The target is a putative glucan endo-1,3-beta-D-glucosidase from Davidia involucrata, possibly just one domain of it. The site combines a greasy helix near the start of the chain with a patch of strands and loops, and the starting binder is a 93-residue miniprotein with three helices.

Target sequence: MTKPALSLAILTLFLLLSFNPGGTMRLANGQKYWCVAKPSSSNGELTENIKYACDQVGWKNCAVIAEGGLCYHPNTLINHASVAMNIYYQYFHRNPWNCDFRNSGLTVMTNPSYGGCKYEYAE

Starting binder: SQYQQQLQQLMNEEDLEEMQEIQQDHQQAKQQKEIAKNKLQKAKKSGKASEKELEELKQEYEFFKHMYKRKLDQMFDRLEKLEKRLEKRKKQQ

Modelled complex:
Amino acid sequence: MTKPALSLAILTLFLLLSFNPGGTMRLANGQKYWCVAKPSSSNGELTENIKYACDQVGWKNCAVIAEGGLCYHPNTLINHASVAMNIYYQYFHRNPWNCDFRNSGLTVMTNPSYGGCKYEYAE
Amino acid sequence: SQYQQQLQQLMNEEDLEEMQEIQQDHQQAKQQKEIAKNKLQKAKKSGKASEKELEELKQEYEFFKHMYKRKLDQMFDRLEKLEKRLEKRKKQQ
Repeated sequence: MTKPALSLAILTLFLLLSFNPGGTMRLANGQKYWCVAKPSSSNGELTENIKYACDQVGWKNCAVIAEGGLCYHPNTLINHASVAMNIYYQYFHRNPWNCDFRNSGLTVMTNPSYGGCKYEYAE
Repeated sequence: SQYQQQLQQLMNEEDLEEMQEIQQDHQQAKQQKEIAKNKLQKAKKSGKASEKELEELKQEYEFFKHMYKRKLDQMFDRLEKLEKRLEKRKKQQ
């Protein structure tokens, strides 16, 4: 946390707006959810999750995890599975059971996108 | 009375919405990290969790800890960009 140039003034505004009842953070407009693979998932589980998710949504919708796609790197099973599982989860309207993947899915409340890889959030 | 009041007067509705989004992202990532930490600690204290279960909970906690650190860095970057944008507006007045 050694970034220069961030003033006390903007930090104070940030804190005041976050806790002021007139400017409070409201949950009514959307706690958002994404689905990713549990870090403890086995390679077998990850492979099966990719195949299942992409079979269900159509393999065109998984093009982002193929070579040349924006979510191909890092080239790991866990990265590819997480992206595919979220595509499936969003495609089927974020129903809670659609992130189960036989207990290998992990629901997250913050956008897991990185670099040029944008995790979808449907509608 | 200060520079803070000048920045506040320069903020528009979109800036306020962005600041609220930054705060929501930060708080949600912090909350998920704390939930994962508490779940691991509860499992340790119970004496009933297997070594495999404890390792899985530890990996989950490390995942949310890493995500929180990433969101914290994003928060500082976004606030810095917002401040620079407000400074630019100030100089154009």

Every structure and effect described here comes from computational prediction, not measurement. Substitutions are always in the binder, and each round is compared with the current lead, initially the starting design. Three-letter names refer to target residues unless marked as the binder's.

## Round 1: positions 3, 20 and 28

What comes of changing tyrosine 3 to methionine, glutamine 20 to asparagine and glutamine 28 to histidine? The tyrosine, in helix 1, rests on target Ala9; in helix 2, glutamine 20 has no steady partner and glutamine 28 meets Met109.

The modelled interaction is essentially unchanged, so the lead stays. Both contacts survive, and new ones with Met25 and Gln31 bring no evident benefit.

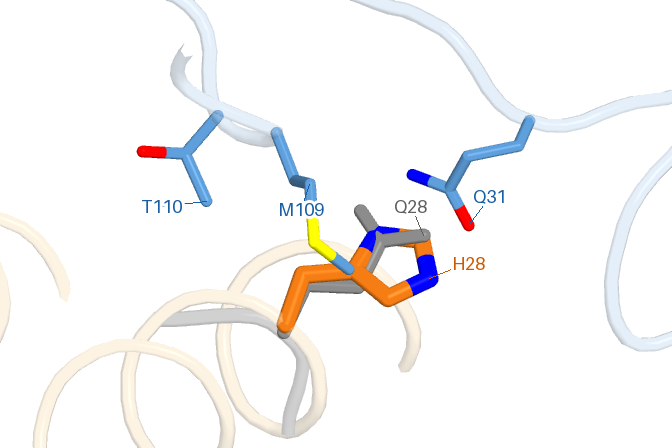
Glutamine 28 to histidine near Gln31, Met109 and Thr110, with the old side chain gray, the new one orange and target residues blue. Dashes in these pictures mark polar contacts in a single prediction; the description keeps to bonds found in a majority of the models.

## Round 2: positions 19, 32 and 67

How about methionine 19 to leucine, glutamine 32 to glutamate and methionine 67 to isoleucine? Methionine 19 lies against the target's Ile10, Leu13 and Phe14, glutamine 32 hydrogen-bonds to the backbone of Thr107 and Met109, and methionine 67, in helix 3, grazes the Thr110 region.

The calculation favors this set, which becomes the current lead. The leucine shifts toward Leu17, the isoleucine settles on Thr110, and the glutamate hydrogen-bonds to Thr110's side chain and backbone. A better grip on that loop may explain the gain.

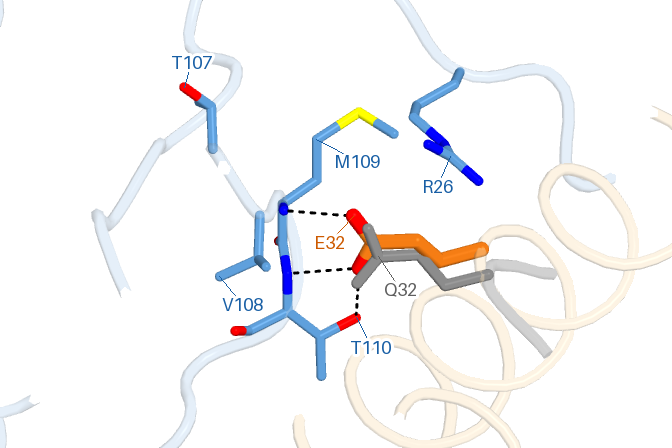
Glutamine 32 to glutamate beside Thr107, Val108, Met109 and Thr110.

## Round 3: positions 23, 32 and 79

What follows from glutamine 23 to asparagine, glutamate 32 to methionine and leucine 79 to proline? These touch, respectively, the target's Phe14, Ser18 and Phe19; the Thr110 loop; and Leu6 and Phe14.

The set is heavily disfavored, and no reliable complex is predicted. Proline probably disrupts helix 3, and methionine cannot replace glutamate's hydrogen bonds.

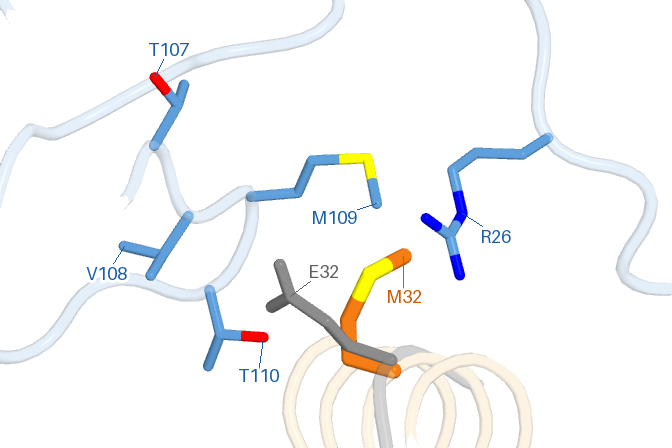
Glutamate 32 to methionine, overlaid on the earlier pose near Met109 and Thr110.

## Round 4: positions 59, 60 and 83

How does helix 3 take glutamine 59 to phenylalanine, glutamate 60 to leucine and glutamate 83 to glutamine? In that order, they hydrogen-bond to target Ser40's backbone, contact Pro39 and Leu106, and hydrogen-bond to Ser7.

The modelled interaction gets much weaker. Position 83 keeps its bonds, so the lost Ser40 bond and position 60's lost Pro39 contact are likelier causes.

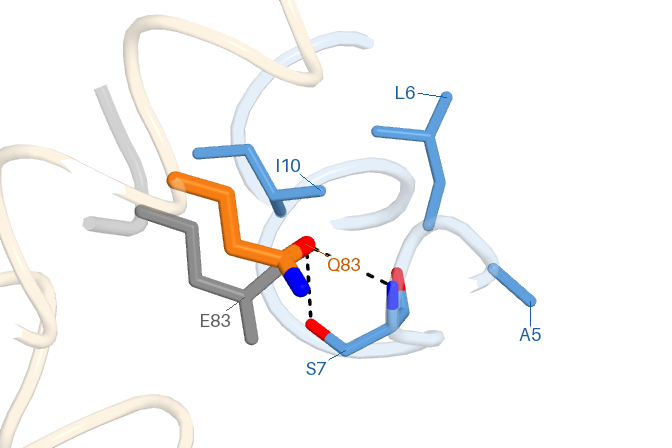
Glutamate 83 to glutamine beside Leu6, Ser7 and Ile10.

## Round 5: positions 7, 31 and 83

What is the effect of leucine 7 to lysine, glutamine 31 to arginine and glutamate 83 to arginine? The first two only brush the target, near Ala9 and Thr24, while the glutamate bonds to Ser7.

The calculation shows no real preference, and the lead stands. The pose shifts, and the binder's Arg83 gives up Ser7 and approaches the like-charged Lys3. The Ser7 bonds appear dispensable.

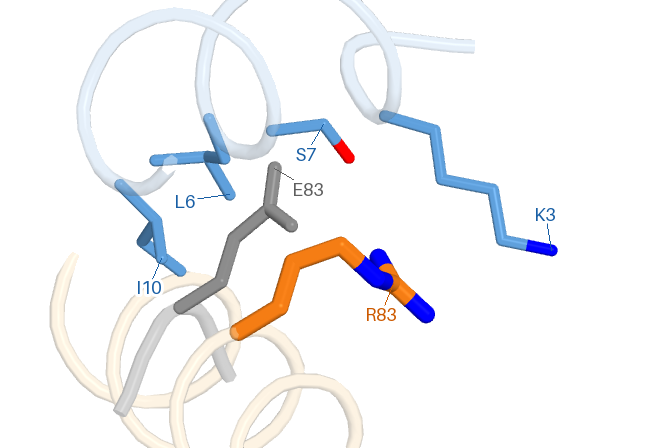
Glutamate 83 to arginine among Lys3, Leu6, Ser7 and Ile10.

## Round 6: positions 32, 60 and 75

What happens with glutamate 32 to isoleucine, glutamate 60 to arginine and methionine 75 to tryptophan? The glutamates meet the target's Thr110 loop and its Pro39 and Leu106, respectively, and the methionine leans on Phe14.

These substitutions are strongly disfavored, leaving no dependable pose. Lost hydrogen bonds, a reversed charge near Lys38 or tryptophan's bulk could each contribute.

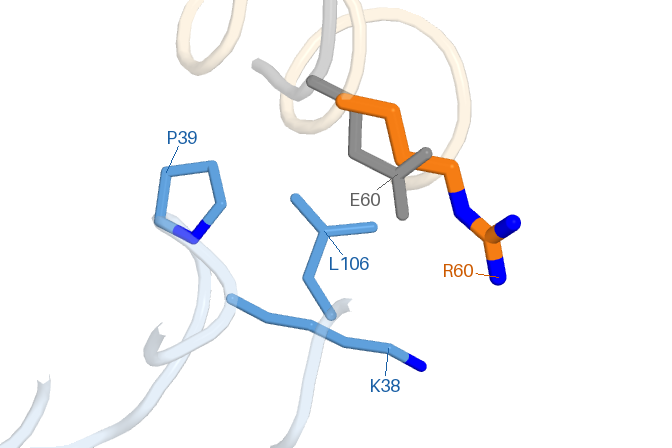
Glutamate 60 to arginine, overlaid on the earlier pose near Lys38, Pro39 and Leu106.

## Round 7: positions 63, 64 and 70

What about phenylalanine 63 to tyrosine, phenylalanine 64 to valine and arginine 70 to methionine? The two helix 3 rings cover target Val36, Leu106 and Val108, and the arginine hydrogen-bonds to Pro112's backbone.

The modelled interaction weakens. Tyrosine broadens its contacts, but valine seems too short to reach the target, and methionine loses the hydrogen bond.

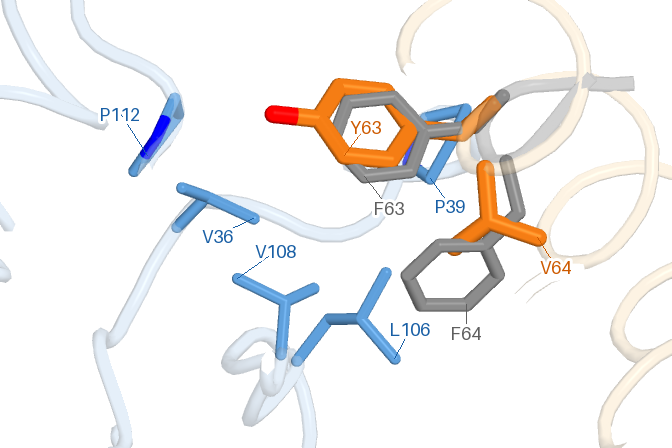
Phenylalanine 63 to tyrosine and phenylalanine 64 to valine near Val36, Leu106 and Val108.

## Round 8: positions 59 and 74

How do glutamine 59 to phenylalanine and glutamine 74 to lysine fare? The former touches target Pro39 and bonds to Ser40, while the latter skims Ser113 and Tyr114.

The pair is disfavored by the calculation. The ring retains only a contact with Ser40, without the hydrogen bond, and the lysine lands near Lys118, where repulsion is plausible.

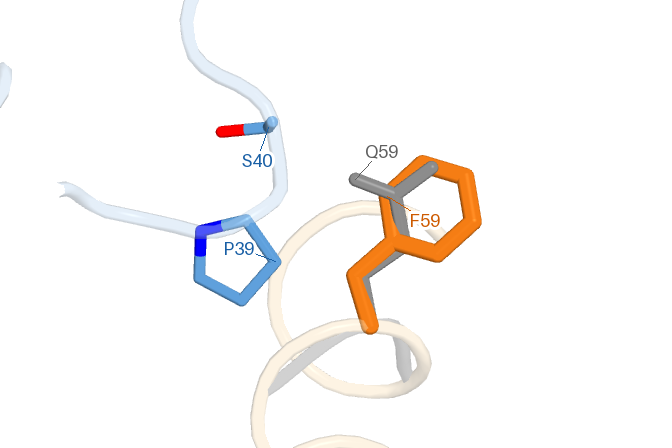
Glutamine 59 to phenylalanine beside Pro39 and Ser40.

## Round 9: positions 23 and 60

What do glutamine 23 to histidine and glutamate 60 to tyrosine do? The glutamine lies along the target's Phe14, Ser18 and Phe19, the glutamate against Pro39 and Leu106.

A far weaker modelled interaction results. Histidine loses Phe19, tyrosine finds no steady partner, and the binder's Gln59 loses contacts too, suggesting that this end of helix 3 loosens.

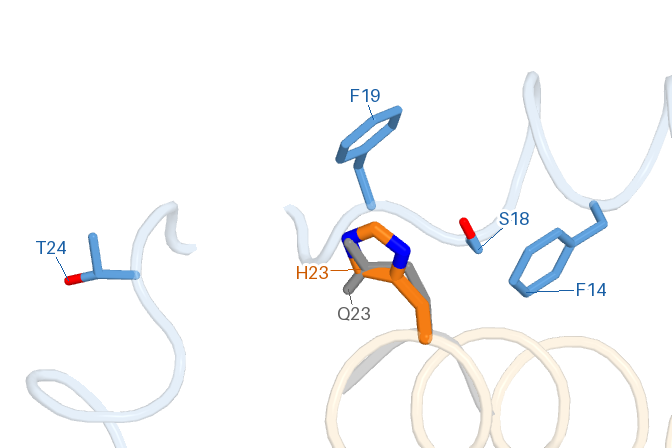
Glutamine 23 to histidine near Phe14, Ser18 and Phe19.

## Round 10: positions 29 and 35

How does helix 2 respond to alanine 29 to valine and isoleucine 35 to valine? These have only glancing contact with target Thr110 and Met109, respectively.

The calculation disfavors them sharply. The binder's Val29 gains Thr110, its Val35 holds nothing, and distant contacts with Leu17 and Ser18 disappear. The local contacts do not explain so large a drop.

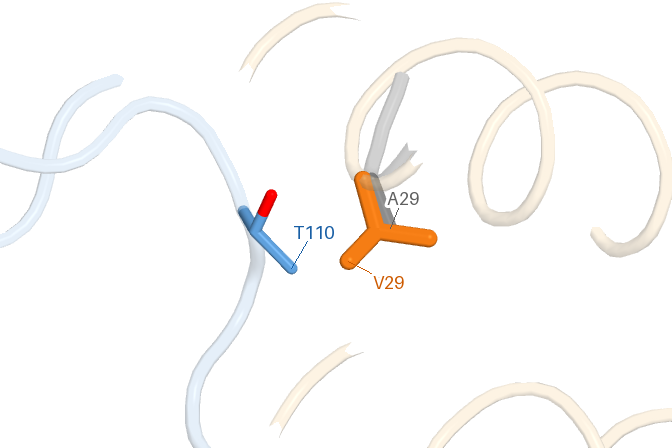
Alanine 29 to valine next to Thr110.

## Round 11: positions 19, 25 and 71

Where do leucine 19 to methionine, aspartate 25 to leucine and lysine 71 to asparagine take the design? The leucine touches target Phe14, Leu17 and Ser18, the aspartate has no steady partner, and the lysine meets Thr110 and bonds to Asn111's backbone.

The modelled interaction gets stronger, and this becomes the current lead, in a shifted pose. The restored methionine regains Ile10 and Leu13, the new leucine nestles among Met25, Tyr33, Thr107 and Met109, and the asparagine bonds to the backbone of Met109 and Thr110. The binder's Glu21 now bonds to Ala28 and Tyr33, and its Glu32 moves to Lys38 and Ser40. Replacing an idle charge with nonpolar packing plausibly helps, though no substitution is tested alone.

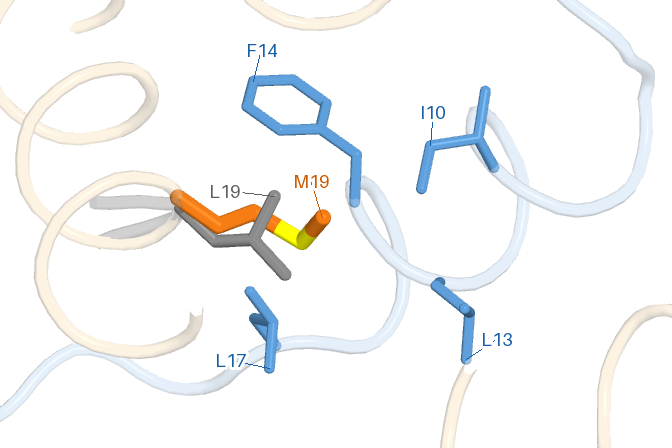
Leucine 19 to methionine by Ile10, Leu13, Phe14 and Leu17, with the old binder overlaid on the new pose.

## Round 12: positions 20, 70 and 74

What results from glutamine 20 to histidine, arginine 70 to leucine and glutamine 74 to tyrosine? The first has no steady contact, the arginine now hydrogen-bonds to target Thr110 and Asn111, and the last touches Met109.

The modelled interaction becomes much weaker. Tyrosine adds Gln31 and histidine makes little contact, while leucine cannot form arginine's bonds. That loss, with reduced contact at Tyr33, may be responsible.

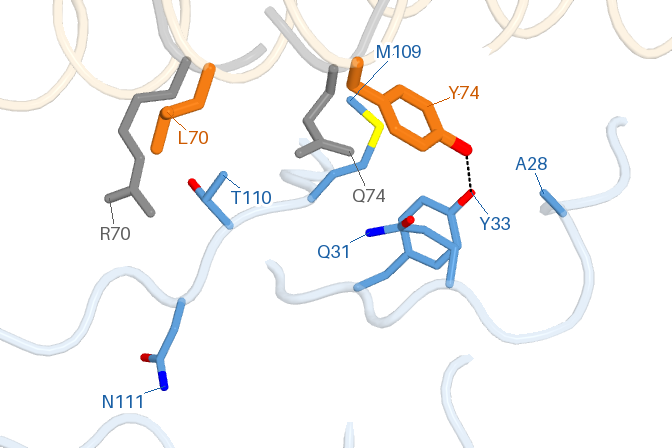
Glutamine 74 to tyrosine and arginine 70 to leucine near Gln31, Met109, Thr110 and Asn111.

## Round 13: positions 60, 64 and 78

What of glutamate 60 to leucine, phenylalanine 64 to leucine and arginine 78 to tyrosine? The glutamate now touches target Ile78; the ring fits among Val36, Pro39, Ile78 and Leu106; and the arginine bonds to Tyr33.

This combination is strongly disfavored. Position 60 adds Pro39, but position 64 keeps only Pro39 and the tyrosine disengages. Leucine probably underfills the ring's hydrophobic pocket.

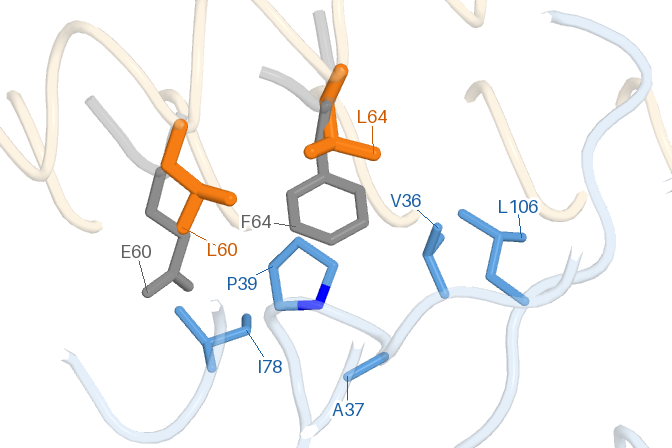
Phenylalanine 64 to leucine and glutamate 60 to leucine near Val36, Pro39, Ile78 and Leu106.

## Round 14: positions 73, 76 and 83

How do aspartate 73 to alanine, phenylalanine 76 to tyrosine and glutamate 83 to lysine compare? The aspartate has no steady partner, the ring touches target Leu6, and the glutamate bonds to Ser7.

The modelled interaction holds about level, and the lead is kept. Tyrosine adds Lys3 and Pro4, while lysine drops Ser7 but keeps Ile10. This edge seems tolerant.

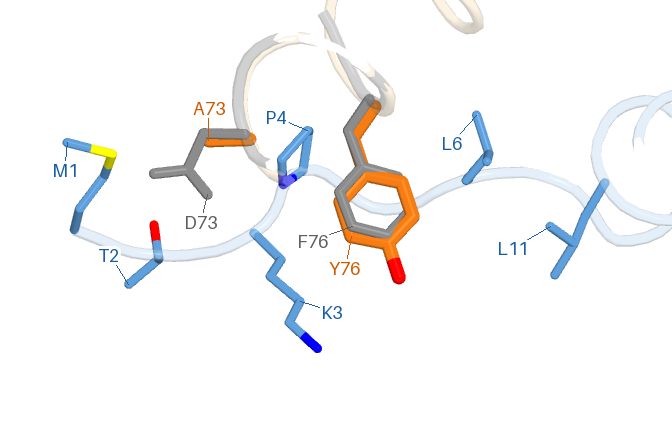
Phenylalanine 76 to tyrosine and aspartate 73 to alanine near Met1, Lys3, Pro4 and Leu6.

## Round 15: positions 7, 21 and 64

What comes of leucine 7 to glutamine, glutamate 21 to aspartate and phenylalanine 64 to tryptophan? The leucine grazes the target's first helix, the glutamate bonds to Ala28 and Tyr33, and the ring occupies the Val36 pocket.

The calculation heavily disfavors them and yields no trustworthy pose. Aspartate may be too short for those bonds, or tryptophan too large for the pocket.

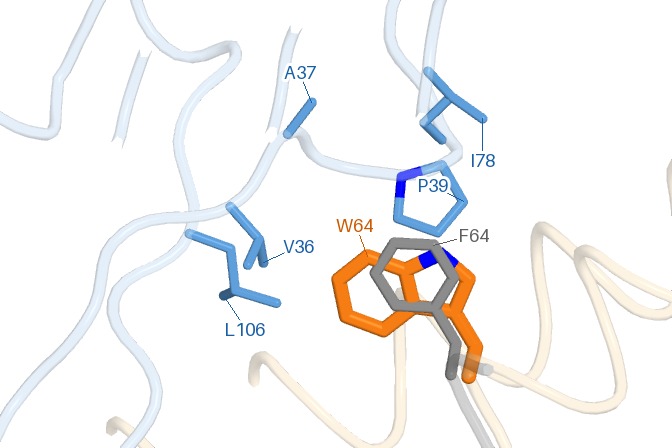
Phenylalanine 64 to tryptophan among Val36, Pro39, Ile78 and Leu106.

## Round 16: positions 4, 21 and 32

How about glutamine 4 to leucine, glutamate 21 to phenylalanine and glutamate 32 to tyrosine? The glutamine rests on target Ala9, Thr12 and Leu13, while the glutamates bond to Ala28 and Tyr33 and to Ser40, respectively.

The modelled interaction weakens greatly. Leucine keeps the same partners, both rings pack, and tyrosine bonds to Lys38. That apparently cannot replace the glutamates' hydrogen bonds.

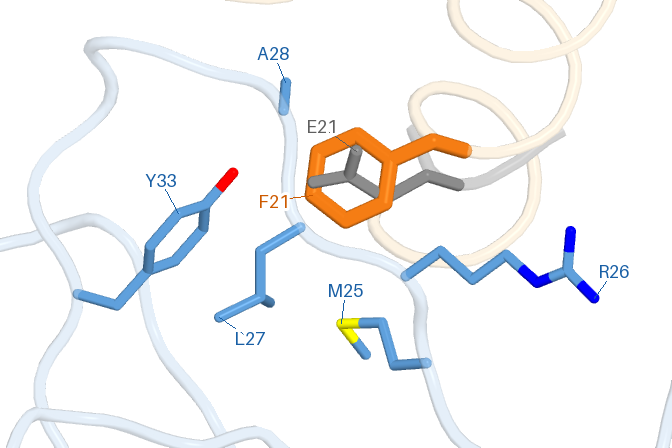
Glutamate 21 to phenylalanine near Met25, Leu27, Ala28 and Tyr33.

## Round 17: positions 24, 60 and 74

What happens with glutamine 24 to tyrosine, glutamate 60 to phenylalanine and glutamine 74 to leucine? They touch the target's Met25, Ile78 and Met109, respectively.

The set is disfavored by a wide margin. Phenylalanine adds Pro39 and leucine keeps Met109, but tyrosine leaves Met25, and the binder's Glu21 loses its Ala28 bond. A loosened hold on that loop may be the cause.

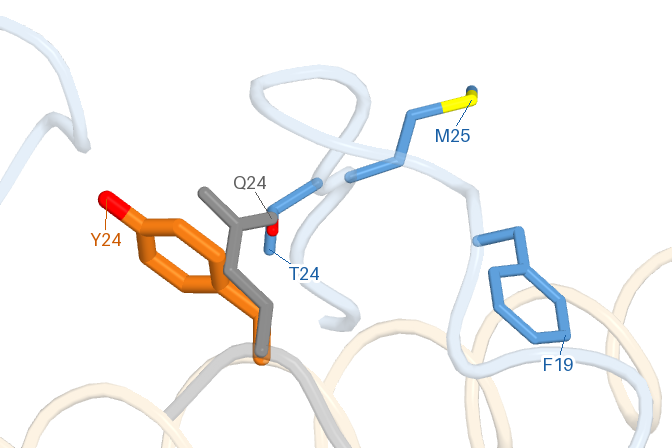
Glutamine 24 to tyrosine near Phe19, Thr24 and Met25.

## Round 18: positions 59 and 74

What do glutamine 59 to phenylalanine and glutamine 74 to lysine do in the present pose? The former now just brushes target Pro74, and the latter touches Met109.

The calculation favors the pair, making this the current lead. The ring packs against Pro74 and Tyr114, and the lysine keeps Met109. Unlike in round 8, position 59 has no Ser40 bond to lose and the lysine avoids Lys118, which probably explains the reversal.

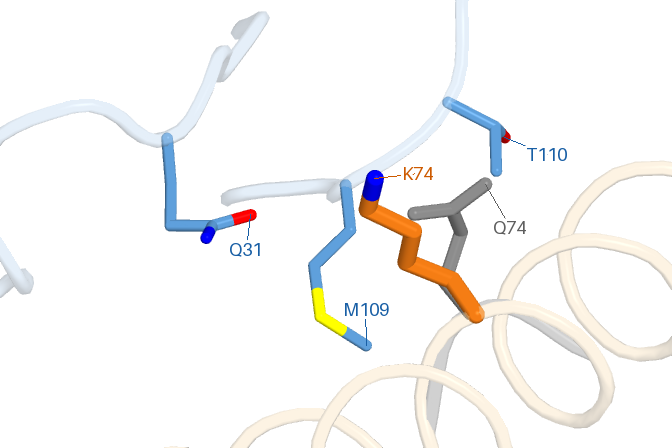
Glutamine 74 to lysine near Gln31, Met109 and Thr110.

## What the target wants

The best design overall carries rounds 2, 11 and 18, and its modelled interaction is far stronger than the starting design's.

Final binder: SQYQQQLQQLMNEEDLEEMQEIQQLHQQAKQEKEIAKNKLQKAKKSGKASEKELEELKFEYEFFKHIYKRNLDKMFDRLEKLEKRLEKRKKQQ

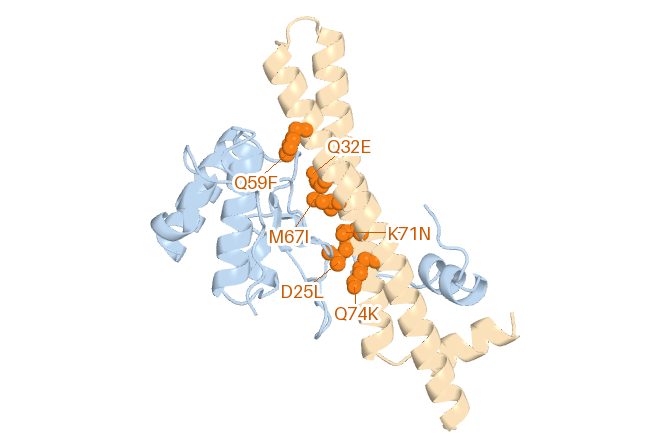
The final complex, with the target pale blue, the binder pale orange and side chains that differ from the start as orange spheres.

The predictions favor nonpolar side chains against the target's greasy helix, supplied by the binder's Met19, Ile22, Met75 and Leu79. On the strands and loops, they favor leucine at binder position 25, isoleucine at 67 and phenylalanines at 59, 63 and 64. Around this packing they favor hydrogen-bonding groups: glutamate 21 for Ala28 and Tyr33, glutamate 32 for Ser40, asparagine 71 for Met109 and Thr110, and arginine 78 for Tyr33.

They argue against resizing the ring at 64, putting proline in helix 3, or replacing glutamates 21, 32 and 60 or arginine 70 with hydrophobic residues, although each such substitution is tested only alongside others. Positions 3, 76 and 83 look more forgiving. Phenylalanine 59 with lysine 74 is favored only in the shifted pose, so each side chain has to be judged by the target residues it faces.